The starting design is a nanobody that sits against a helical surface of Programmed cell death protein 5, touching it with all three CDR loops and part of its framework.

Target sequence: NPTFNVCLTFPYREAEIRNTILAQVLDQAARARLSNLALVKPDKAKAVENYLIQMARFGQLAGKVSEQGLIEILEKVSQQTEKKTTVKFNRRKVLDSDEEDDY

Starting nanobody: QVQLQESGGGSVQPGGSLTLSCAASGYTSSINAMGWFRQAPGKENEGVAAIFFDYDLTTYADSVKGRFTISRDNAKDTVYLRMNSLKPEDTAIYYCASLASIDGSGGLEMYWGQGTQVTVSS

Backbone model:
Amino acid sequence: NPTFNVCLTFPYREAEIRNTILAQVLDQAARARLSNLALVKPDKAKAVENYLIQMARFGQLAGKVSEQGLIEILEKVSQQTEKKTTVKFNRRKVLDSDEEDDY
Amino acid sequence: QVQLQESGGGSVQPGGSLTLSCAASGYTSSINAMGWFRQAPGKENEGVAAIFFDYDLTTYADSVKGRFTISRDNAKDTVYLRMNSLKPEDTAIYYCASLASIDGSGGLEMYWGQGTQVTVSS
Repeated sequence: NPTFNVCLTFPYREAEIRNTILAQVLDQAARARLSNLALVKPDKAKAVENYLIQMARFGQLAGKVSEQGLIEILEKVSQQTEKKTTVKFNRRKVLDSDEEDDY
Repeated sequence: QVQLQESGGGSVQPGGSLTLSCAASGYTSSINAMGWFRQAPGKENEGVAAIFFDYDLTTYADSVKGRFTISRDNAKDTVYLRMNSLKPEDTAIYYCASLASIDGSGGLEMYWGQGTQVTVSS
């Protein structure tokens, strides 16, 4: 049992390290929102996760990020990623959403 | 296997300006982000500013927002910290740091410079 665990079960994994950091830096509501985003827009969710992890490593997060704090980060990341699009397509929306579509 | 060399530290009067540089060498293609920490006598080590290479996103500690600017030379593996309106409380040893990928494991390692002294006093 100990020999089995010592020698081979897992190299350390980026996914486990990332999840540990994300659990430390997001409150429960924020984490749930990010998980839901990952179902709909996985590339955007990954970019936000990377940004959060890097902010944490550089001591740029004071306490856990609330759901509102995550929304602000989502807006910042979305603005930067949208600047790389050659064409913007605006659709009329009556609802506020920081996940406005890039149809 | 990243080495960092800081420069630009020194003494300045309150209200003055300094620009710190940090040049990276070694496996610099593995670097995902670079930034600065500082440690003042009697204070905790704190993150000051960082630039994240994916989208050139920048972030700053609240204590330095509006006064400090981090930037990157895209043609070099060098980042700069322009410090304006310096105050005595900015006196510290400033450390450059880089966050780099480990060989295919997906993990990230922090590499540190040796530090450069910034002193703000009359």

All structures and changes in binding here are computed, with none measured at the bench. Numbering runs sequentially along each chain, without an antibody scheme, and residues are the binder's unless marked as the target's.

The binder's A33, F37, A50, F52, L99 and M110 surround target F58. Nearby, T59 and the framework backbone hydrogen-bond to target Q60, while CDR2 stretches across target Y51 toward target K84. Each candidate makes replacements in the parent, the best design so far, and is compared with it.

What does G35->E + A50->P + L108->E do?

Prediction: It strongly destabilizes the complex, leaving no reliable pose. In the parent, A50 rests on target F58, G35 grazes that ring, and L108 grazes target R57. A charge or a rigid proline beside the ring may be responsible.

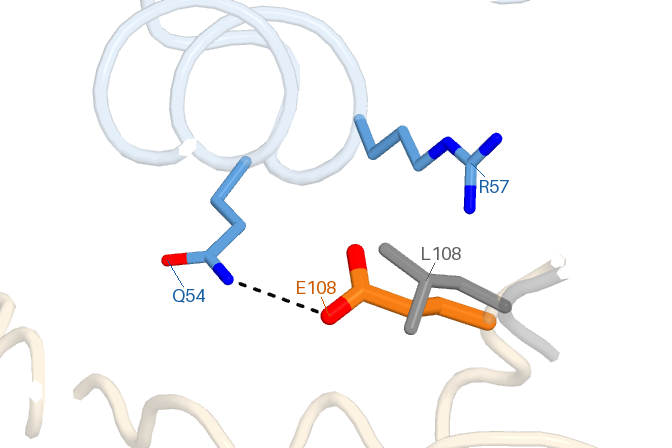
L108->E near target Q54 and R57, with the old side chain gray, the new one orange and target residues blue. Each close-up shows one of several predicted models, with close polar atoms joined by dashes; a bond that most other predictions lack is treated as absent in the text.

How about D54->K + L99->Y + M110->E?

Prediction: The complex is greatly destabilized, and its arrangement becomes uncertain. D54 had a backbone hydrogen bond with target K84, while CDR3's L99 and M110 covered target R57 and F58. Extra bulk and charge plausibly spoil that nonpolar cover.

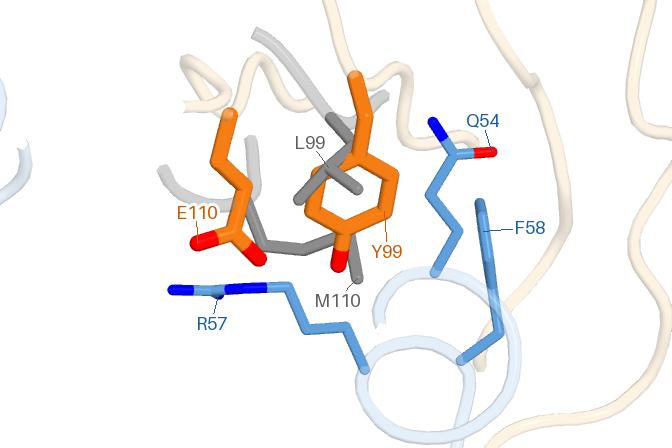
L99->Y + M110->E beside target Q54, R57 and F58.

What follows from T58->G + T59->A + L99->I?

Prediction: This candidate destabilizes the complex. No dependable pose emerges, but alanine cannot supply T59's side-chain hydrogen bond to target Q60. Glycine might also loosen the backbone bonded to target K76, and isoleucine reshapes the side chain facing target F58.

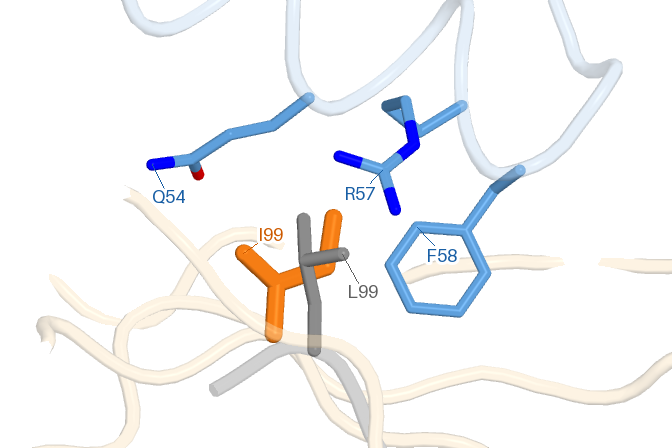
L99->I with target Q54, R57 and F58.

And N32->Q + Y55->Q + A97->M?

Prediction: A large destabilization follows, with no clear placement. Y55 loses the ring that lay against target T81 and K84. N32 and A97 only brushed target Q54 and F58, respectively, and longer side chains may not fit there.

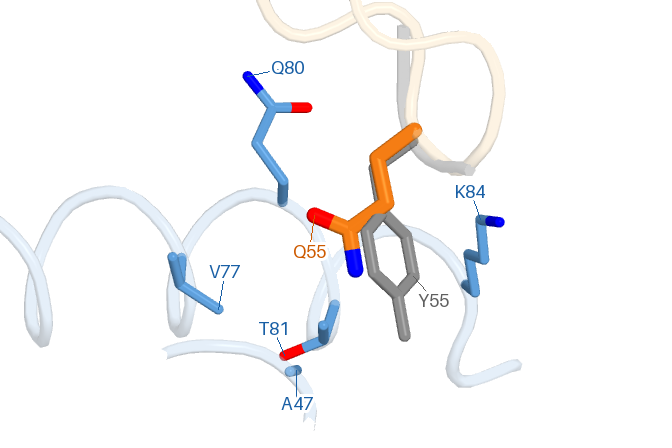
Y55->Q on the parent's pose, near target T81 and K84.

What happens with G35->Y + F52->Y + Y55->L?

Prediction: Together they sharply destabilize the complex. F52 lay among target Y51, Q54, M55 and F58, and Y55 against target T81 and K84. The new contacts are unresolved, though a ring replacing G35 could crowd target F58.

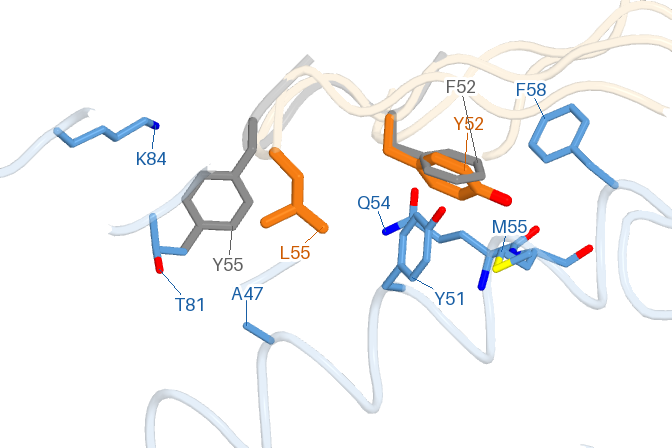
F52->Y + Y55->L on the parent's pose, near target Y51, F58 and K84.

Where does N32->S + G35->W + M110->F lead?

Prediction: It leads to a much less stable complex, without a trustworthy pose. G35 and M110 both bordered target F58, so two rigid aromatic groups may overfill the space around it.

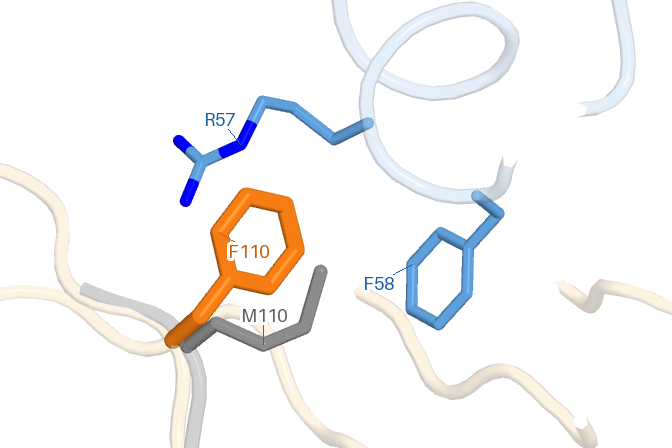
M110->F on the parent's pose, beside target R57 and F58.

What of Y55->S + I102->E + L108->Y?

Prediction: The complex is destabilized. The binder shifts, and S55 meets target Q80 through packing and a backbone hydrogen bond. Y108 only skims target N50 and R57, and position 102 still makes no lasting contact. F52 comes away from target F58, which may explain the loss.

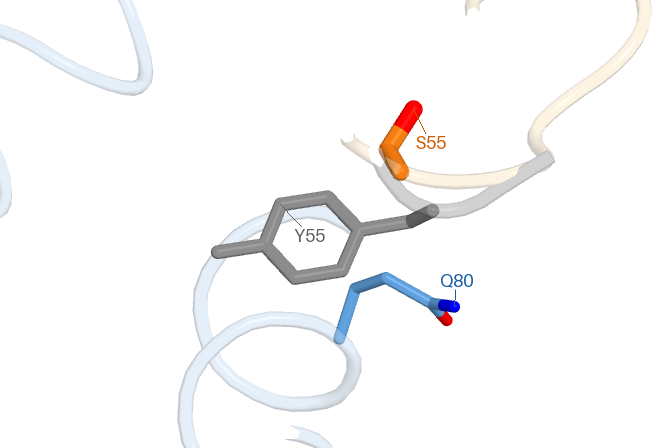
Y55->S beside target Q80, with the parent laid onto the new pose.

How does N32->H + L108->Y + M110->W fare?

Prediction: It destabilizes the complex and leaves the pose in doubt. Flexible M110 fitted against target R57 and F58, and tryptophan may adapt less well, although its effect cannot be separated from the others.

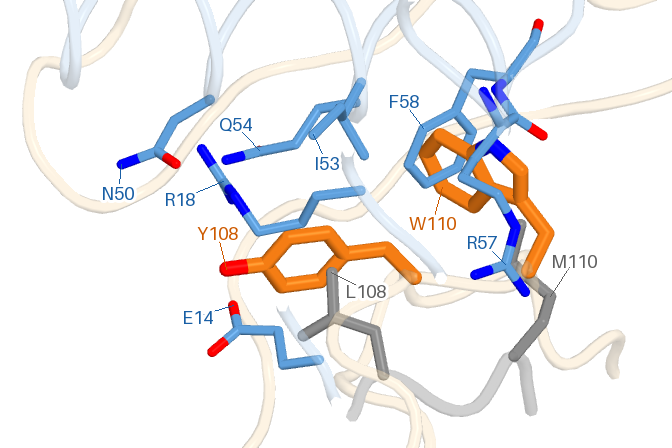
M110->W + L108->Y on the parent's pose, near target Q54, R57 and F58.

What comes of D54->F + S101->T + L108->E?

Prediction: It strongly stabilizes the complex and becomes the parent. Where leucine merely grazed target R57, E108 makes a backbone hydrogen bond with it and also hydrogen-bonds to target Q54. F54 keeps the backbone bond with target K84, and position 101 still has no steady partner.

Meanwhile, Y55 leaves target T81 to lie against target Y51 and hydrogen-bond to the backbone of target A47 and Y51, while A61 loses its bond to target Q60. Glutamate plausibly suits its polar, positively charged surroundings, but it also appeared in the first candidate, and no single replacement can take the credit.

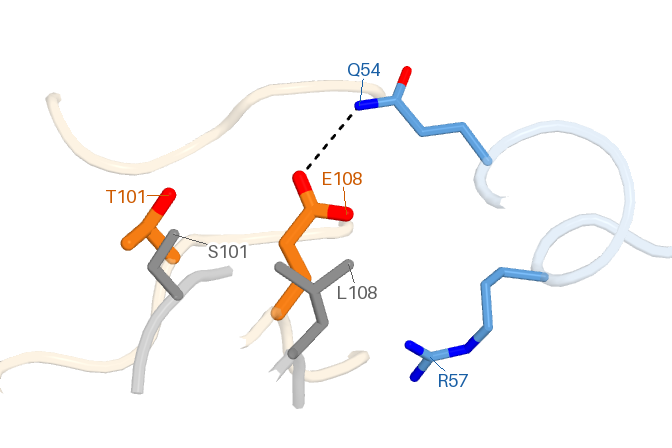
L108->E + S101->T, shown with target Q54 and R57.

What does Y55->D + D56->F + T59->G do to this parent?

Prediction: The complex is heavily destabilized, with no settled pose. Aspartate lacks the reach and ring that Y55 used against target A47, Y51 and V77, and glycine removes the side chain touching target M55 and Q60. Those losses probably outweigh the change at peripheral D56.

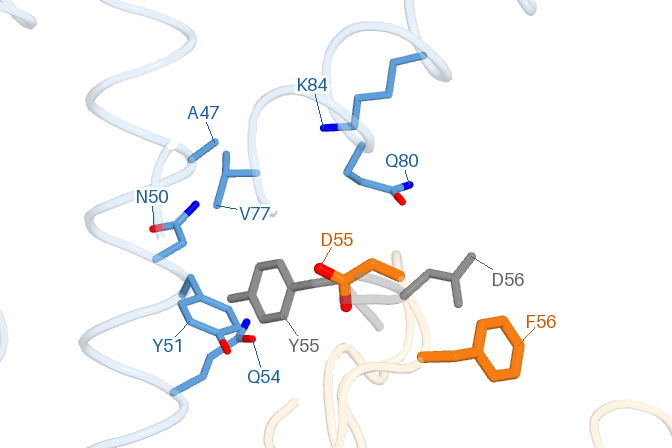
Y55->D + D56->F near target A47, Y51, V77 and Q80.

How about A50->Y + A97->V + G106->K?

Prediction: These strongly destabilize the complex. Y50 reaches target Q60 as well as target F58, V97 closes on that ring, and K106 finds no steady partner. Yet the binder shifts, losing G47's bond to target Q60 and Y55's bonds to the target backbone. Added bulk seems to push it out of register.

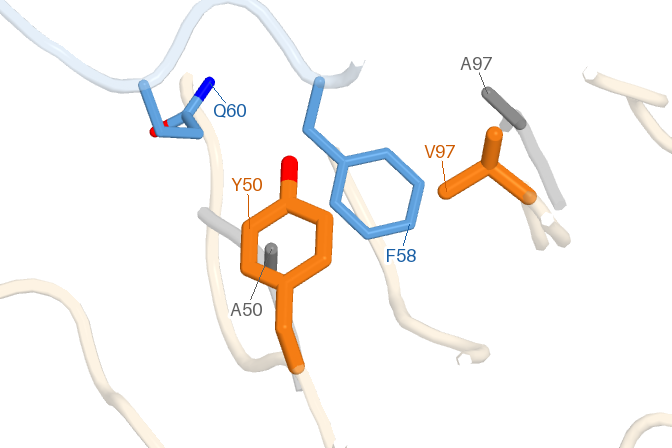
A50->Y + A97->V beside target F58 and Q60.

And F52->N + D56->Q + S98->N?

Prediction: The complex is far less stable, and the binder cannot be placed reliably. D56 and S98 hardly touched the target, so the likelier cause is small, polar asparagine replacing the ring nestled against target Y51, M55 and F58.

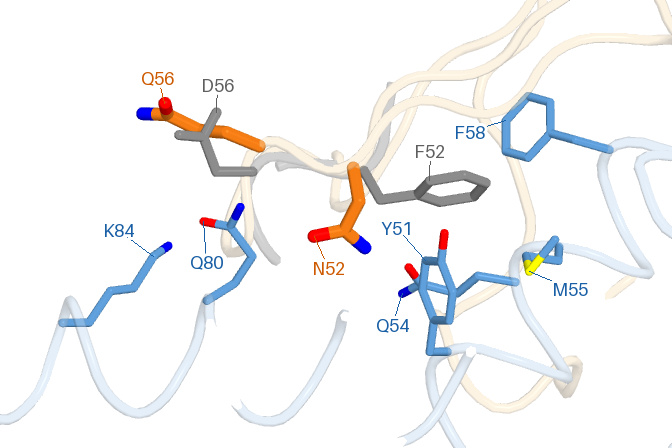
F52->N + D56->Q on the parent's pose, near target Y51, M55, F58 and Q80.

What happens with G35->A + F52->L + F54->M?

Prediction: They greatly destabilize the complex, leaving its geometry unclear. Leucine is nonpolar but lacks F52's broad face against target Y51 and M55, so shape may matter. Even a methyl group at position 35 might also crowd target F58.

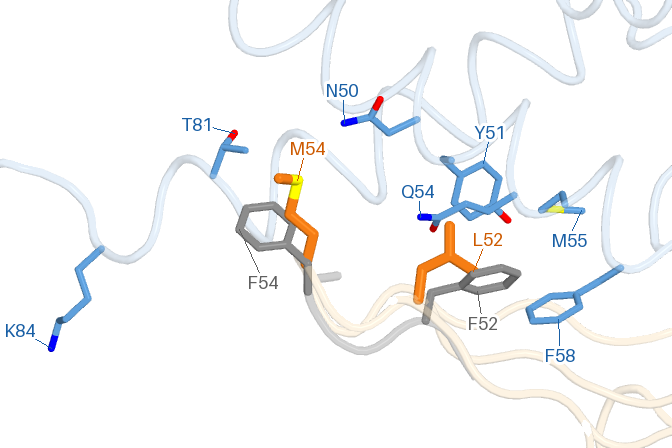
F52->L + F54->M near target Y51, M55, F58 and K84.

What follows from A100->S + T101->D + G106->S?

Prediction: Stability is essentially unchanged, and the parent stays. Positions 100 and 101 remain without steady contacts. S106 and the G107 backbone gain hydrogen bonds to target E14, and E108 settles against target Q54, but G47 loses its bond to target Q60, perhaps cancelling the gains.

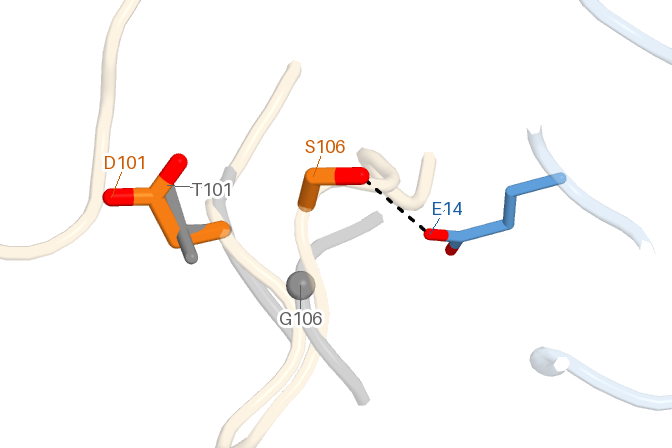
G106->S + T101->D and target E14, with the parent laid onto the new pose.

What of G35->S + F54->A + Y55->I?

Prediction: This combination destabilizes the complex. S35 now rests on target F58, but A54 loses hold of target K84. I55 still touches target Y51 and V77, yet has no hydroxyl to offer the target backbone, suggesting that packing alone falls short here.

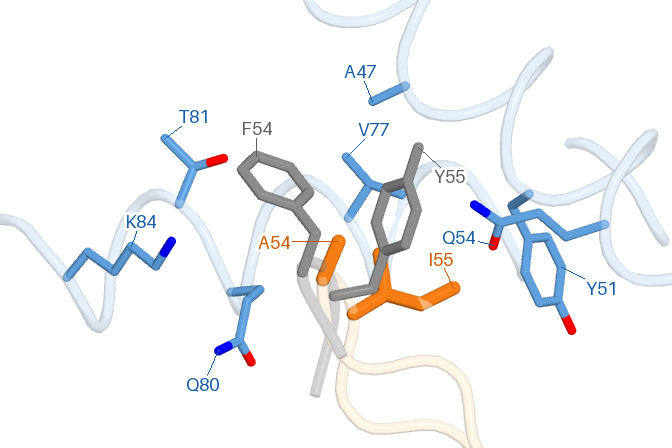
Y55->I + F54->A near target A47, Y51, V77 and K84.

How does F54->Y + L57->G + T59->S fare?

Prediction: The complex loses stability. Y54 leans on target K84, and S59 keeps the bond to target Q60 but loses target M55. Glycine gives up L57's packing across target Y51, K76 and Q80, a plausible cost. G47 and F52 also lose their contacts with target Q60 and F58, respectively.

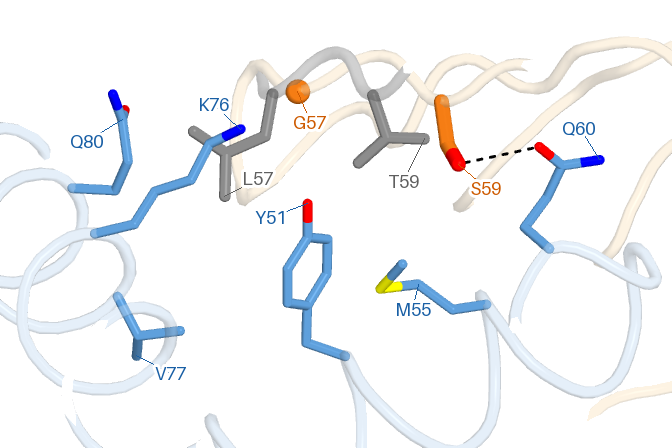
T59->S + L57->G near target Y51, M55, Q60 and K76.

Where does G35->H + F53->Y + L99->F lead?

Prediction: Severe destabilization results, with no credible pose. F53 only brushed target K84, whereas G35 and L99 flanked target F58, where new rings probably compete for room.

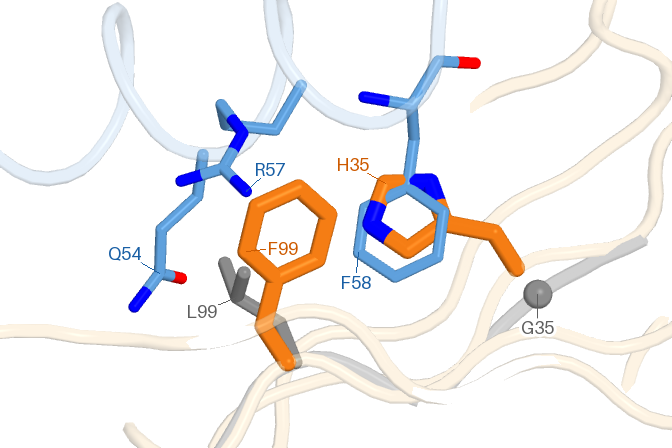
L99->F + G35->H on the parent's pose, beside target Q54, R57 and F58.

What does A33->V + F52->Y + G106->S do?

Prediction: It stabilizes the complex and is carried forward as the parent. In CDR1, V33 keeps alanine's contact with target F58 and adds target Q54. Y52 holds target Y51, Q54 and M55 but releases target F58, which A97 now meets more closely. S106 has no lasting contact, so modest repacking around the ring is the likeliest explanation.

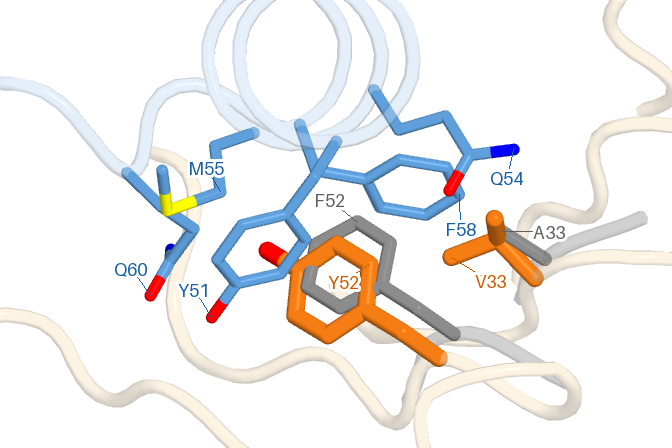
F52->Y + A33->V among target Y51, Q54, M55 and F58.

What comes of G35->T + F54->Y + L57->M?

Prediction: The complex is strongly destabilized, and its pose is uncertain. Branched threonine may crowd target F58, while methionine may fit target Y51, K76 and Q80 less snugly than leucine. Tyrosine could in principle keep F54's backbone bond with target K84.

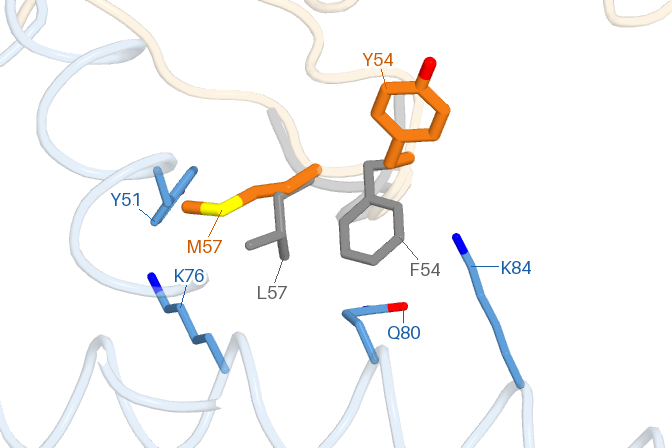
F54->Y + L57->M on the parent's pose, near target Y51, K76, Q80 and K84.

The best design overall: QVQLQESGGGSVQPGGSLTLSCAASGYTSSINVMGWFRQAPGKENEGVAAIYFFYDLTTYADSVKGRFTISRDNAKDTVYLRMNSLKPEDTAIYYCASLATIDGSSGEEMYWGQGTQVTVSS

It carries A33->V + F52->Y + D54->F + S101->T + G106->S + L108->E and is predicted to form a far more stable complex than the starting nanobody, with a confidently modelled interface.

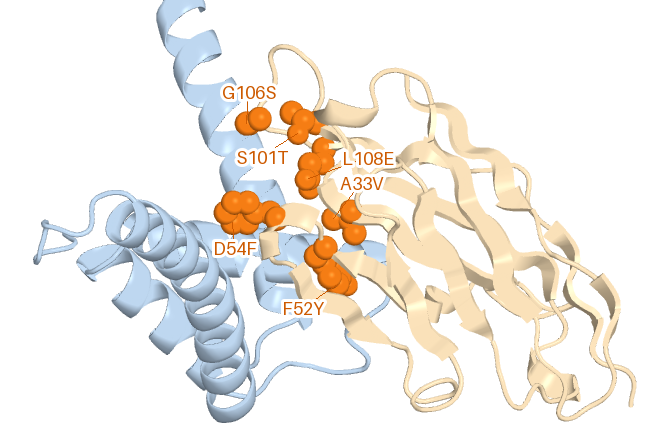
The final complex, with the target pale blue, the binder pale orange and side chains that differ from the start as orange spheres.

So what does this target want? The predictions favor a close nonpolar pocket for target F58, built from V33, F37, A50, A97, L99 and M110, with glycine kept at 35. Along target Y51 they favor an aromatic ring at 52, leucine at 57, and tyrosine at 55, which both packs and hydrogen-bonds. Polar contacts complete the site: T59 and the G47 and Y60 backbone with target Q60, E108 with target Q54 and R57, and F54's backbone bond with target K84.

The predictions disfavor large rings or charges in the pocket, and trimming the side chains at 52, 55, 57 or 59. Because the replacements always came in groups, each of these preferences remains an inference.